Client: The target is a glyoxalase from Actinomycetes: MITAINTATAWVLDQDSAKKFFTDTLGLEVRADITMGPGMRWLTVGAPNQPDTQLTLMVPGPPSLDPESAEQLTTLIAKGVLIGCTFTVTDCHTTYKELTTRGVTFLHEPQPRPWGLSATFRDDSGSWYEILQPTR

The starting antibody Fv is: VH: QVQLVQSGAEVKKPGASVKVSCKAFGYTFTFSFIHWVRQAPGQGLEWVGWISLSSGDTNYAQKFQGRVTMTRDTSISTAYMELSRLRSDDTAVYYCARWIFGEFRFDIWGQGTMVTVSS VL: DIQMTQSPSSVSASVGDRVTIACRASESVYKSLNWYQQRPGKAPQLLIYAASSLHSGVPSRFSGSGSGTDFTLTINSLQPEDFATYYCQQVNKIPYTFGGGTKLEIK

Predicted starting complex, target first:
């Protein structure tokens, strides 16, 4: 049976830009940045306290997508309509302030939800992500 | 169950070419890569390059650029490495090894093919 | 090219000993570092991938650690079948270079 989520995909427009955003700005660490040749790069990041789970930062394209599908997905990412994942934080207000200082665009200030204190931000490609301070 | 079987030993003169084959048995991956690694007698391992079994795309270490050609025949699940203008320091065991995109490790190796270059 | 420096080049040890082998990369390879075992006359066999992940079927007495530039393979309680040559390999960028090897010999 499934015992864990190992790797999830975060679709991005530019892997160099995404690497800087997810690591330098968000504070995730690089797990792999493997180059096999032109256009073939496996880039993963993860949270320091969660060593067995990572995001792969992928540009739409082969081998995962045919050229037509890759173009369509690239267009959707660029329109800013994609939603990524939720990151757990210990203090949503503090994290919001720090990320705003670092130039991150947030949709709103932290807002209470039934499941915790939440704020939504845009990554470097225009996709939306959430920081969440879970309820105790 | 899954294995790579290589062609037999070759003895060549300087200036000649050699073509080594690597046939995959038991399993075929659309996104599989075959890498070639060589080992001179008593020496360490040296990466030569890779070929994609699905696309035929290749990438070679700079040292071999212009002398190595990798090809594949998908109908018989076989990869080939040809090394031209052989010289005595090309004497080595040549291994093929499997690599799956996303796993980035050589989990299955061929048995090796000894290539001896001598006058 | 990323240079891989492996030490020691050889080590003598007895069955039951603990052995540690070091591998240093000339630049960060993050965790993209594999370890292989090669017995005389045989092809290399994968032991450890991603710096610390144990390959299927490899005994738990083998372990790997490290990230960035400095990596370690540890063999606890050596067995007779462990006397072989060990290689690290970075798989961060082409050419995927190997360390020079460490020959582990019976004392």
């Amino acid at each position: 049976m499934i015992t864990a989520i190992n790797t999830a995909t975060a679709w991005v427009l530019d892997q160099d830009s995404a690497k800087k955003f997810f690591t330098d700005t968000l504070g995730l660490e690089v797990r792999a940045d493997i180059t096999m040749g032109p256009g073939m790069r496996w880039l993963t990041v993860g949270a320091p306290n969660q060593p067995d789970t990572q995001l792969t930062l992928m540009v739409p394209g082969p081998p995962s997508l045919d050229p037509e599908s890759a173009e369509q997905l690239t267009t959707l990412i660029a329109k800013g309509v994609l939603i990524g994942c939720t990151f757990t934080v210990t203090d949503c207000h503090t994290t919001y302030k720090e990320l705003t200082t670092r130039g991150v665009t947030f949709l709103h200030e932290p807002q209470p939800r039934p499941w915790g204190l939440s704020a939504t931000f845009r990554d470097d490609s225009g996709s939306w992500y959430e920081i969440l301070q879970p309820t105790r | 169950q899954v294995q790579l079987v290589q062609s037999g030993a070759e003895v060549k003169k300087p200036g000649a070419s050699v073509k080594v084959s690597c046939k995959a048995f038991g399993y075929t991956f659309t996104f599989s890569f075959i890498h070639w690694v060589r080992q001179a007698p008593g020496q360490g391992l040296e990466w030569v390059g890779w070929i994609s079994l699905s696309s035929g795309d290749t990438n070679y270490a700079q040292k071999f650029q212009g002398r190595v050609t990798m090809t594949r025949d998908t109908s018989i699940s076989t990869a080939y490495m040809e090394l031209s203008r052989l010289r005595s320091d090309d004497t080595a065991v040549y291994y093929c090894a499997r690599w799956i995109f996303g796993e980035f490790r050589f989990d299955i190796w061929g048995q090796g093919t000894m290539v001896t270059v001598s006058s | 090219d990323i240079q891989m420096t492996q030490s020691p080049s050889s080590v003598s040890a007895s069955v039951g000993d603990r052995v540690t082998i070091a591998c240093r990369a000339s630049e960060s390879v993050y965790k993209s570092l594999n370890w292989y075992q090669q017995r005389p006359g045989k092809a290399p066999q994968l032991l450890i991938y991603a710096a610390s992940s144990l390959h299927s079927g490899v005994p738990s007495r083998f372990s790997g650690s490290g990230s960035g530039t400095d990596f370690t393979l540890t063999i606890n309680s050596l067995q007779p079948e462990d006397f072989a040559t060990y290689y690290c390999q970075q798989v961060n960028k082409i050419p995927y270079t190997f360390g020079g090897g460490t020959k582990l010999e019976i004392k």

How does it sit?

Consultant: All structures and binding effects here are predicted by computation, not measured. Numbering runs sequentially along each chain; HC and LC mark heavy and light chain residues, and unlabelled residues are the target's.

The Fv lies against the target's strands. HC F33, HC W50, HC W99, HC F101 and LC I94 surround M36, while HC F104 covers I34 and W42. HC W50 hydrogen bonds to the backbone of M36, LC N92 and LC Y96 to that of T35, and LC Y30 to K19.

Client: The first step is HC W50V with LC V91I. The tryptophan touches M36 and M40; the valine grazes I34.

Consultant: Predicted binding is greatly reduced. LC I91 rests against I34, but HC V50 holds no stable contact. Losing the ring and its hydrogen bond is the likely cost.

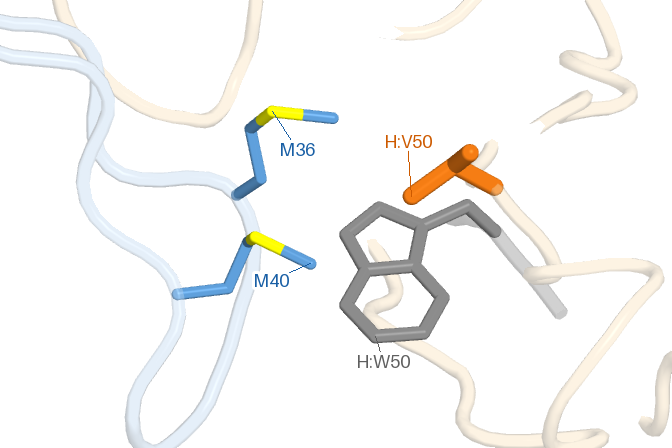
HC W50V beside M36 and M40, with the old side chain gray, the new orange and target residues blue. Dashes in these pictures mark polar contacts in a single prediction; the text follows the consensus of the predictions, so the two can differ.

Client: What about HC F104D with LC Y30W? The phenylalanine covers I34 and W42; the tyrosine meets K19, V30 and D33.

Consultant: This variant is predicted to bind far more weakly. It cannot be placed reliably, so its contacts are unknown, though aspartate probably suits that hydrophobic patch poorly.

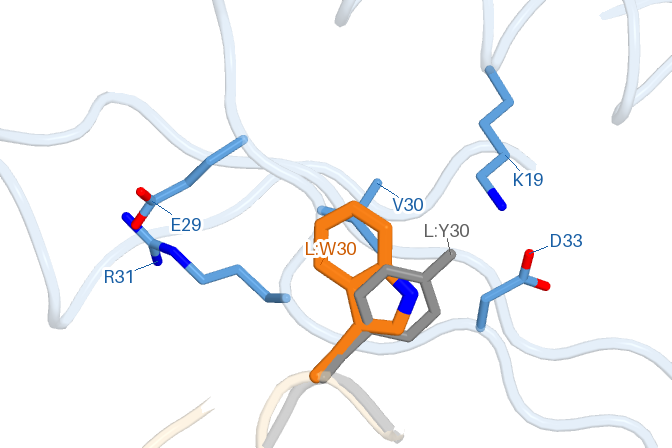
LC Y30W overlaid on the earlier pose, near K19, V30 and D33.

Client: Next are HC F101W and LC V91F, where the old residues touch M36 and W42, and faintly I34, respectively.

Consultant: Predicted binding is improved, and both substitutions enter the working design. HC W101 keeps the old contacts and adds M40 and R41, while LC F91 takes over from LC S32 against I34. The broader indole plausibly helps, but the two effects cannot be separated.

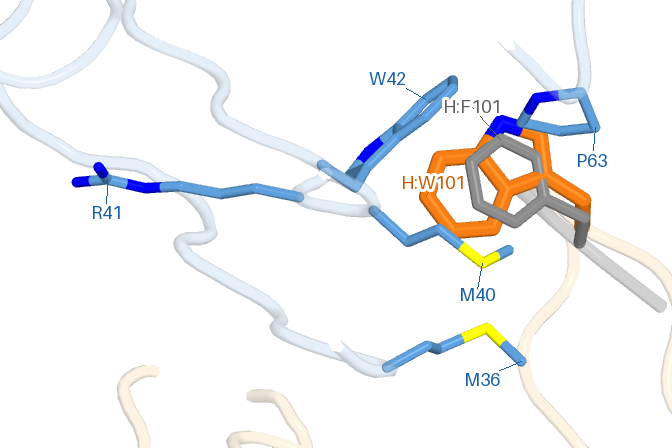
HC F101W among M36, M40, R41 and W42.

Client: And HC N59S with HC F104I? The asparagine skims M36, G37 and P38; the phenylalanine still covers I34 and W42.

Consultant: Predicted binding is sharply reduced. HC S59 only grazes M36, and HC I104 keeps I34 but misses W42. HC W101 also loses R41, and LC F91 loses I34, suggesting that the phenyl ring supports its neighbours.

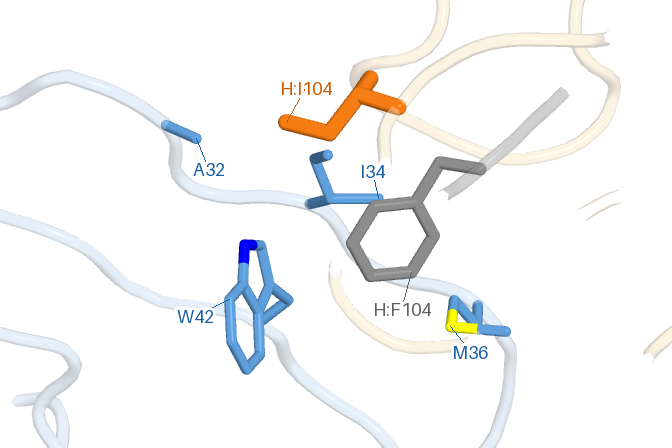
HC F104I near I34, M36 and W42.

Client: Suppose LC Y30R joins LC F91L. The tyrosine now lies against V30 and D33, the phenylalanine against I34.

Consultant: That pair is predicted to bind much more weakly. No dependable arrangement emerges, so contacts cannot explain the loss.

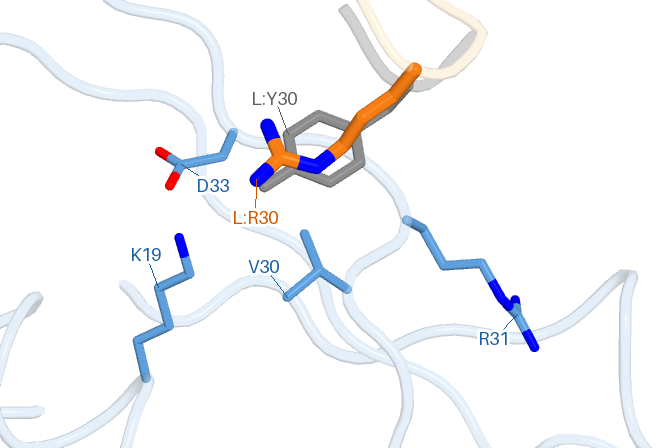
LC Y30R near K19, V30 and D33.

Client: How do HC F33L and HC W101S fare? Both rings touch M36 and M40, and the tryptophan also reaches R41 and W42.

Consultant: Predicted binding is reduced. The leucine scarcely reaches M36, and the serine has no lasting contact. Smaller side chains probably leave the methionines less covered.

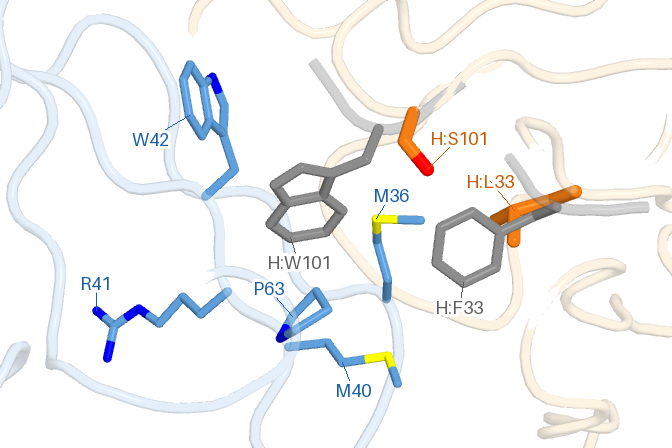
HC W101S and HC F33L around M36, M40 and W42.

Client: Take LC K93R with LC I94V. The lysine brushes T35; the isoleucine rests on M36.

Consultant: Predicted binding is essentially unchanged, so the working design stays. The arginine also just brushes T35, while the valine keeps M36 and forms a backbone hydrogen bond with T35. Both substitutions are conservative, which may explain the tolerance.

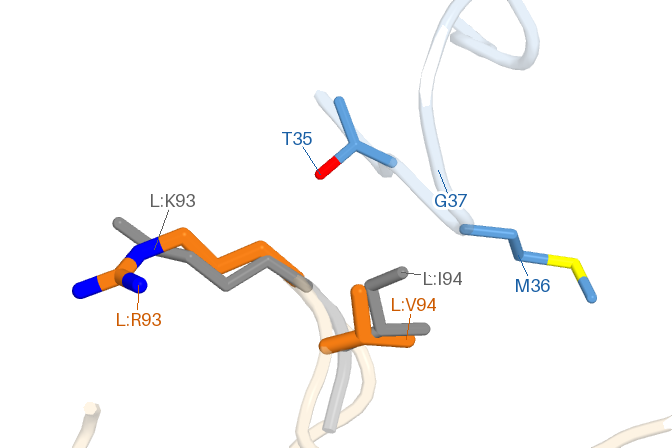
LC I94V and LC K93R beside T35, M36 and G37.

Client: What follows from HC W99M with LC F91V? The old residues contact M36 and I34, respectively.

Consultant: The result is predicted to bind more tightly and becomes the working design, restoring the original LC V91. That valine only grazes I34, but LC S32 regains it. HC M99 keeps M36, which HC F104 now reaches too. Perhaps less bulk lets the neighbours settle, although neither substitution is tested alone.

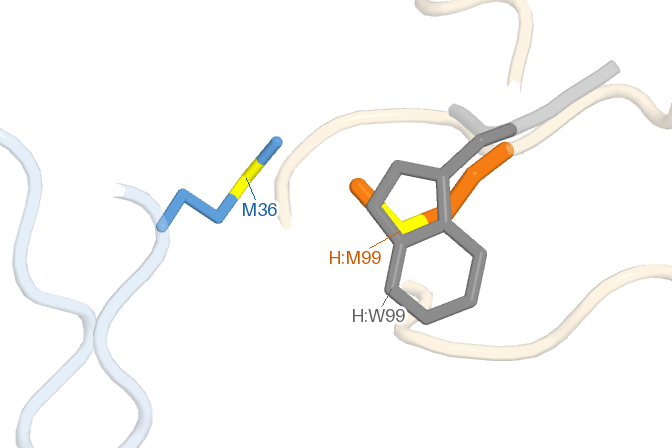
HC W99M next to M36.

Client: Now HC F104L with LC Y30A. The phenylalanine spans I34, M36 and W42; the tyrosine bonds to K19 and touches V30 and D33.

Consultant: Predicted binding is greatly reduced. The variant's placement is uncertain, but removing two well-connected rings could cost much of the contact surface.

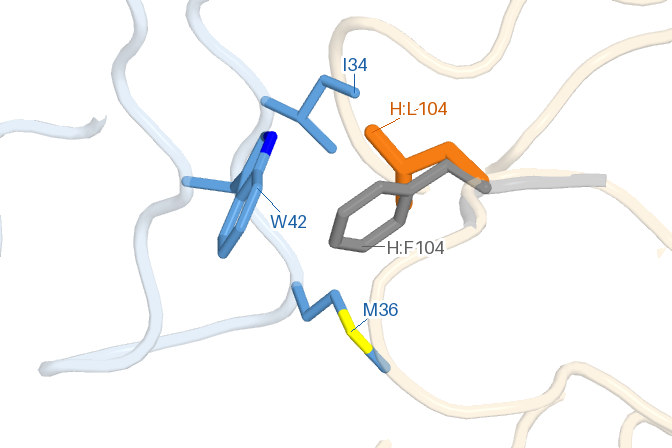
HC F104L overlaid on the earlier pose, near I34, M36 and W42.

Client: Another step pairs HC F31S with LC I94V, replacing residues that touch P63 and M36, respectively.

Consultant: This leaves predicted binding about the same, and neither is kept. The serine nearly loses P63, the valine holds M36, and HC N59 gains a hydrogen bond to the M36 backbone. The ring's contact with P63 seems dispensable.

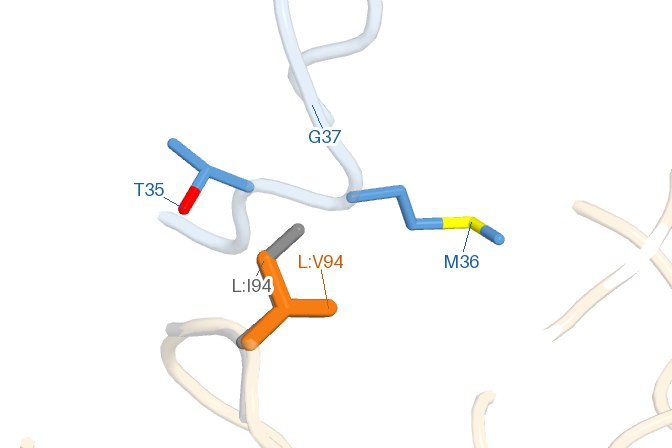
LC I94V alongside T35, M36 and G37.

Client: What of LC S32M with LC I94W? The serine sits against I34, the isoleucine against M36.

Consultant: The Fv is predicted to bind far more weakly. The methionine keeps I34 and the tryptophan spreads from T35 to P38, yet LC Y30 loses K19 and V30, and HC W101 loses M40. Added bulk may shift the interface, outweighing the new contacts.

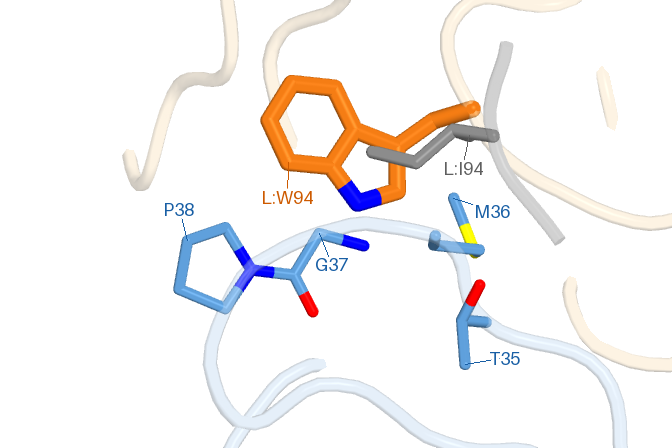
LC I94W by T35, M36, G37 and P38.

Client: Consider HC W50L with HC W101F. Both tryptophans touch M36 and M40; the first supplies a hydrogen bond, and the second extends to R41, W42 and P63.

Consultant: Predicted binding is again much reduced. The leucine merely skims M36, and the phenylalanine retains only W42 and P63. HC F33 loses M40 and HC M99 loses M36, so the enclosure around the methionines appears to loosen.

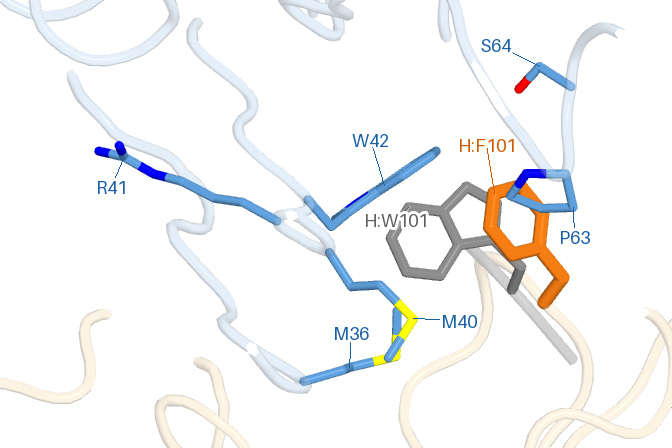
HC W101F near M36, M40, W42 and P63.

Client: And HC G102P with HC F104N? The glycine grazes W42; the phenylalanine contacts I34, M36 and W42.

Consultant: Together they reduce predicted binding. The proline presses against W42, but the asparagine hardly reaches I34 and M36. A small polar amide is probably a poor substitute on this nonpolar surface.

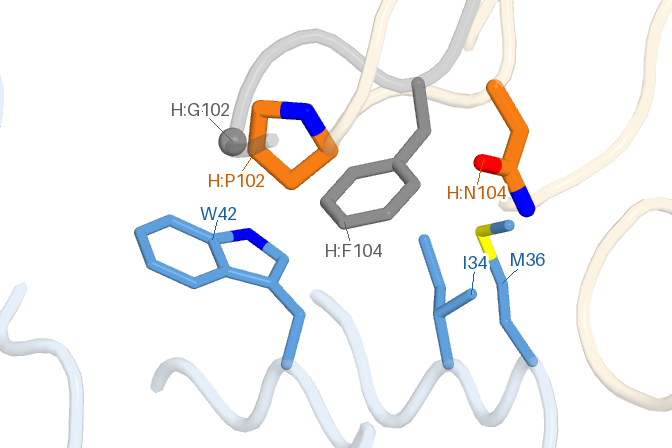
HC F104N and HC G102P beside I34, M36 and W42.

Client: How about HC G102T, at that same glycine near W42, with LC Y30H, at the tyrosine touching K19, V30 and D33?

Consultant: This design is predicted to bind more weakly. The threonine contacts W42, while the histidine keeps only V30. Its shorter reach may explain the missing K19 hydrogen bond, though replacing a flexible glycine could also matter.

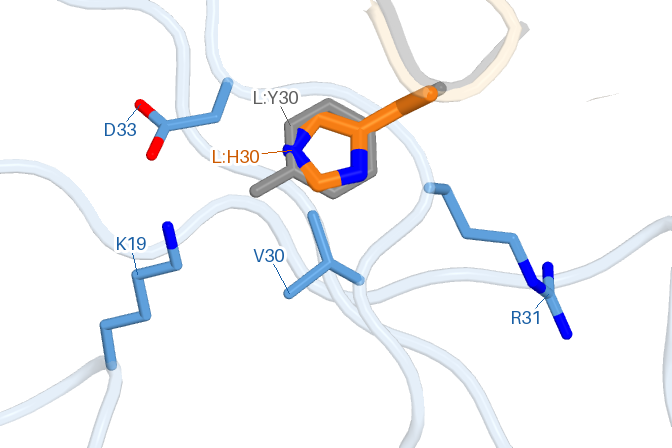
LC Y30H near K19, V30 and D33.

Client: What happens with HC W101I and LC K93F? The tryptophan touches M36, M40, R41, W42 and P63; the lysine skims T35.

Consultant: Predicted binding is severely reduced. The phenylalanine lies against T35, but the isoleucine finds no steady partner, and HC F31 and HC F33 lose P63 and M40, respectively. Isoleucine likely cannot span the surface the indole covers.

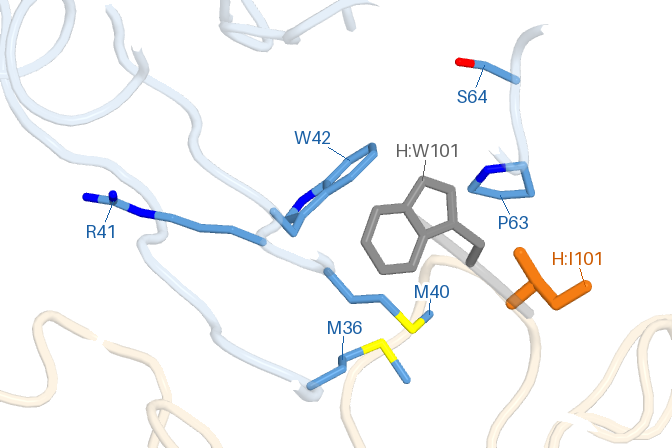
HC W101I near M36, M40, R41 and W42.

Client: Which design is best overall?

Consultant: The one carrying HC W99M and HC F101W. Its interface is confidently modelled, and it is predicted to bind far more tightly than the start: VH: QVQLVQSGAEVKKPGASVKVSCKAFGYTFTFSFIHWVRQAPGQGLEWVGWISLSSGDTNYAQKFQGRVTMTRDTSISTAYMELSRLRSDDTAVYYCARMIWGEFRFDIWGQGTMVTVSS VL: DIQMTQSPSSVSASVGDRVTIACRASESVYKSLNWYQQRPGKAPQLLIYAASSLHSGVPSRFSGSGSGTDFTLTINSLQPEDFATYYCQQVNKIPYTFGGGTKLEIK

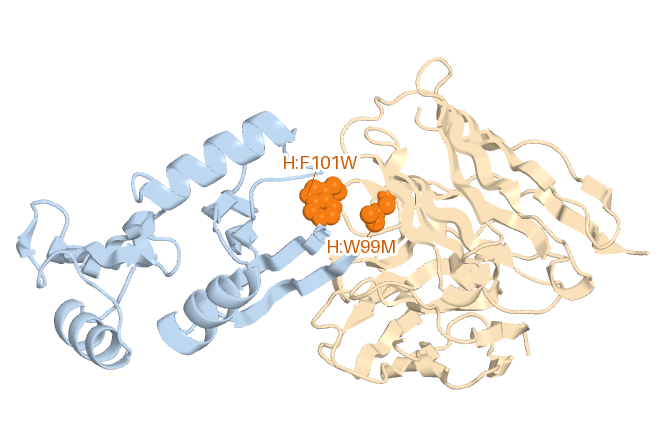
The final complex, target pale blue and binder pale orange, with HC W99M and HC F101W as orange spheres.

Client: So what does this target want from a binder?

Consultant: The predictions favor a hydrophobic, largely aromatic cover over I34, M36, M40 and W42, although paired substitutions make individual roles inferences. That means tryptophan at HC 50 and HC 101, phenylalanine at HC 33 and HC 104, and flexible methionine at HC 99 alongside valine at LC 91. They also favor LC Y30 reaching K19, with LC N92 and LC Y96, never varied here, bonding to the T35 backbone.

HC 31 appears to tolerate serine, LC 93 arginine and LC 94 valine. The predictions argue against replacing the central rings at HC 33, 50, 101 and 104 with smaller or polar side chains, and against enlarging LC 32 and LC 94 together.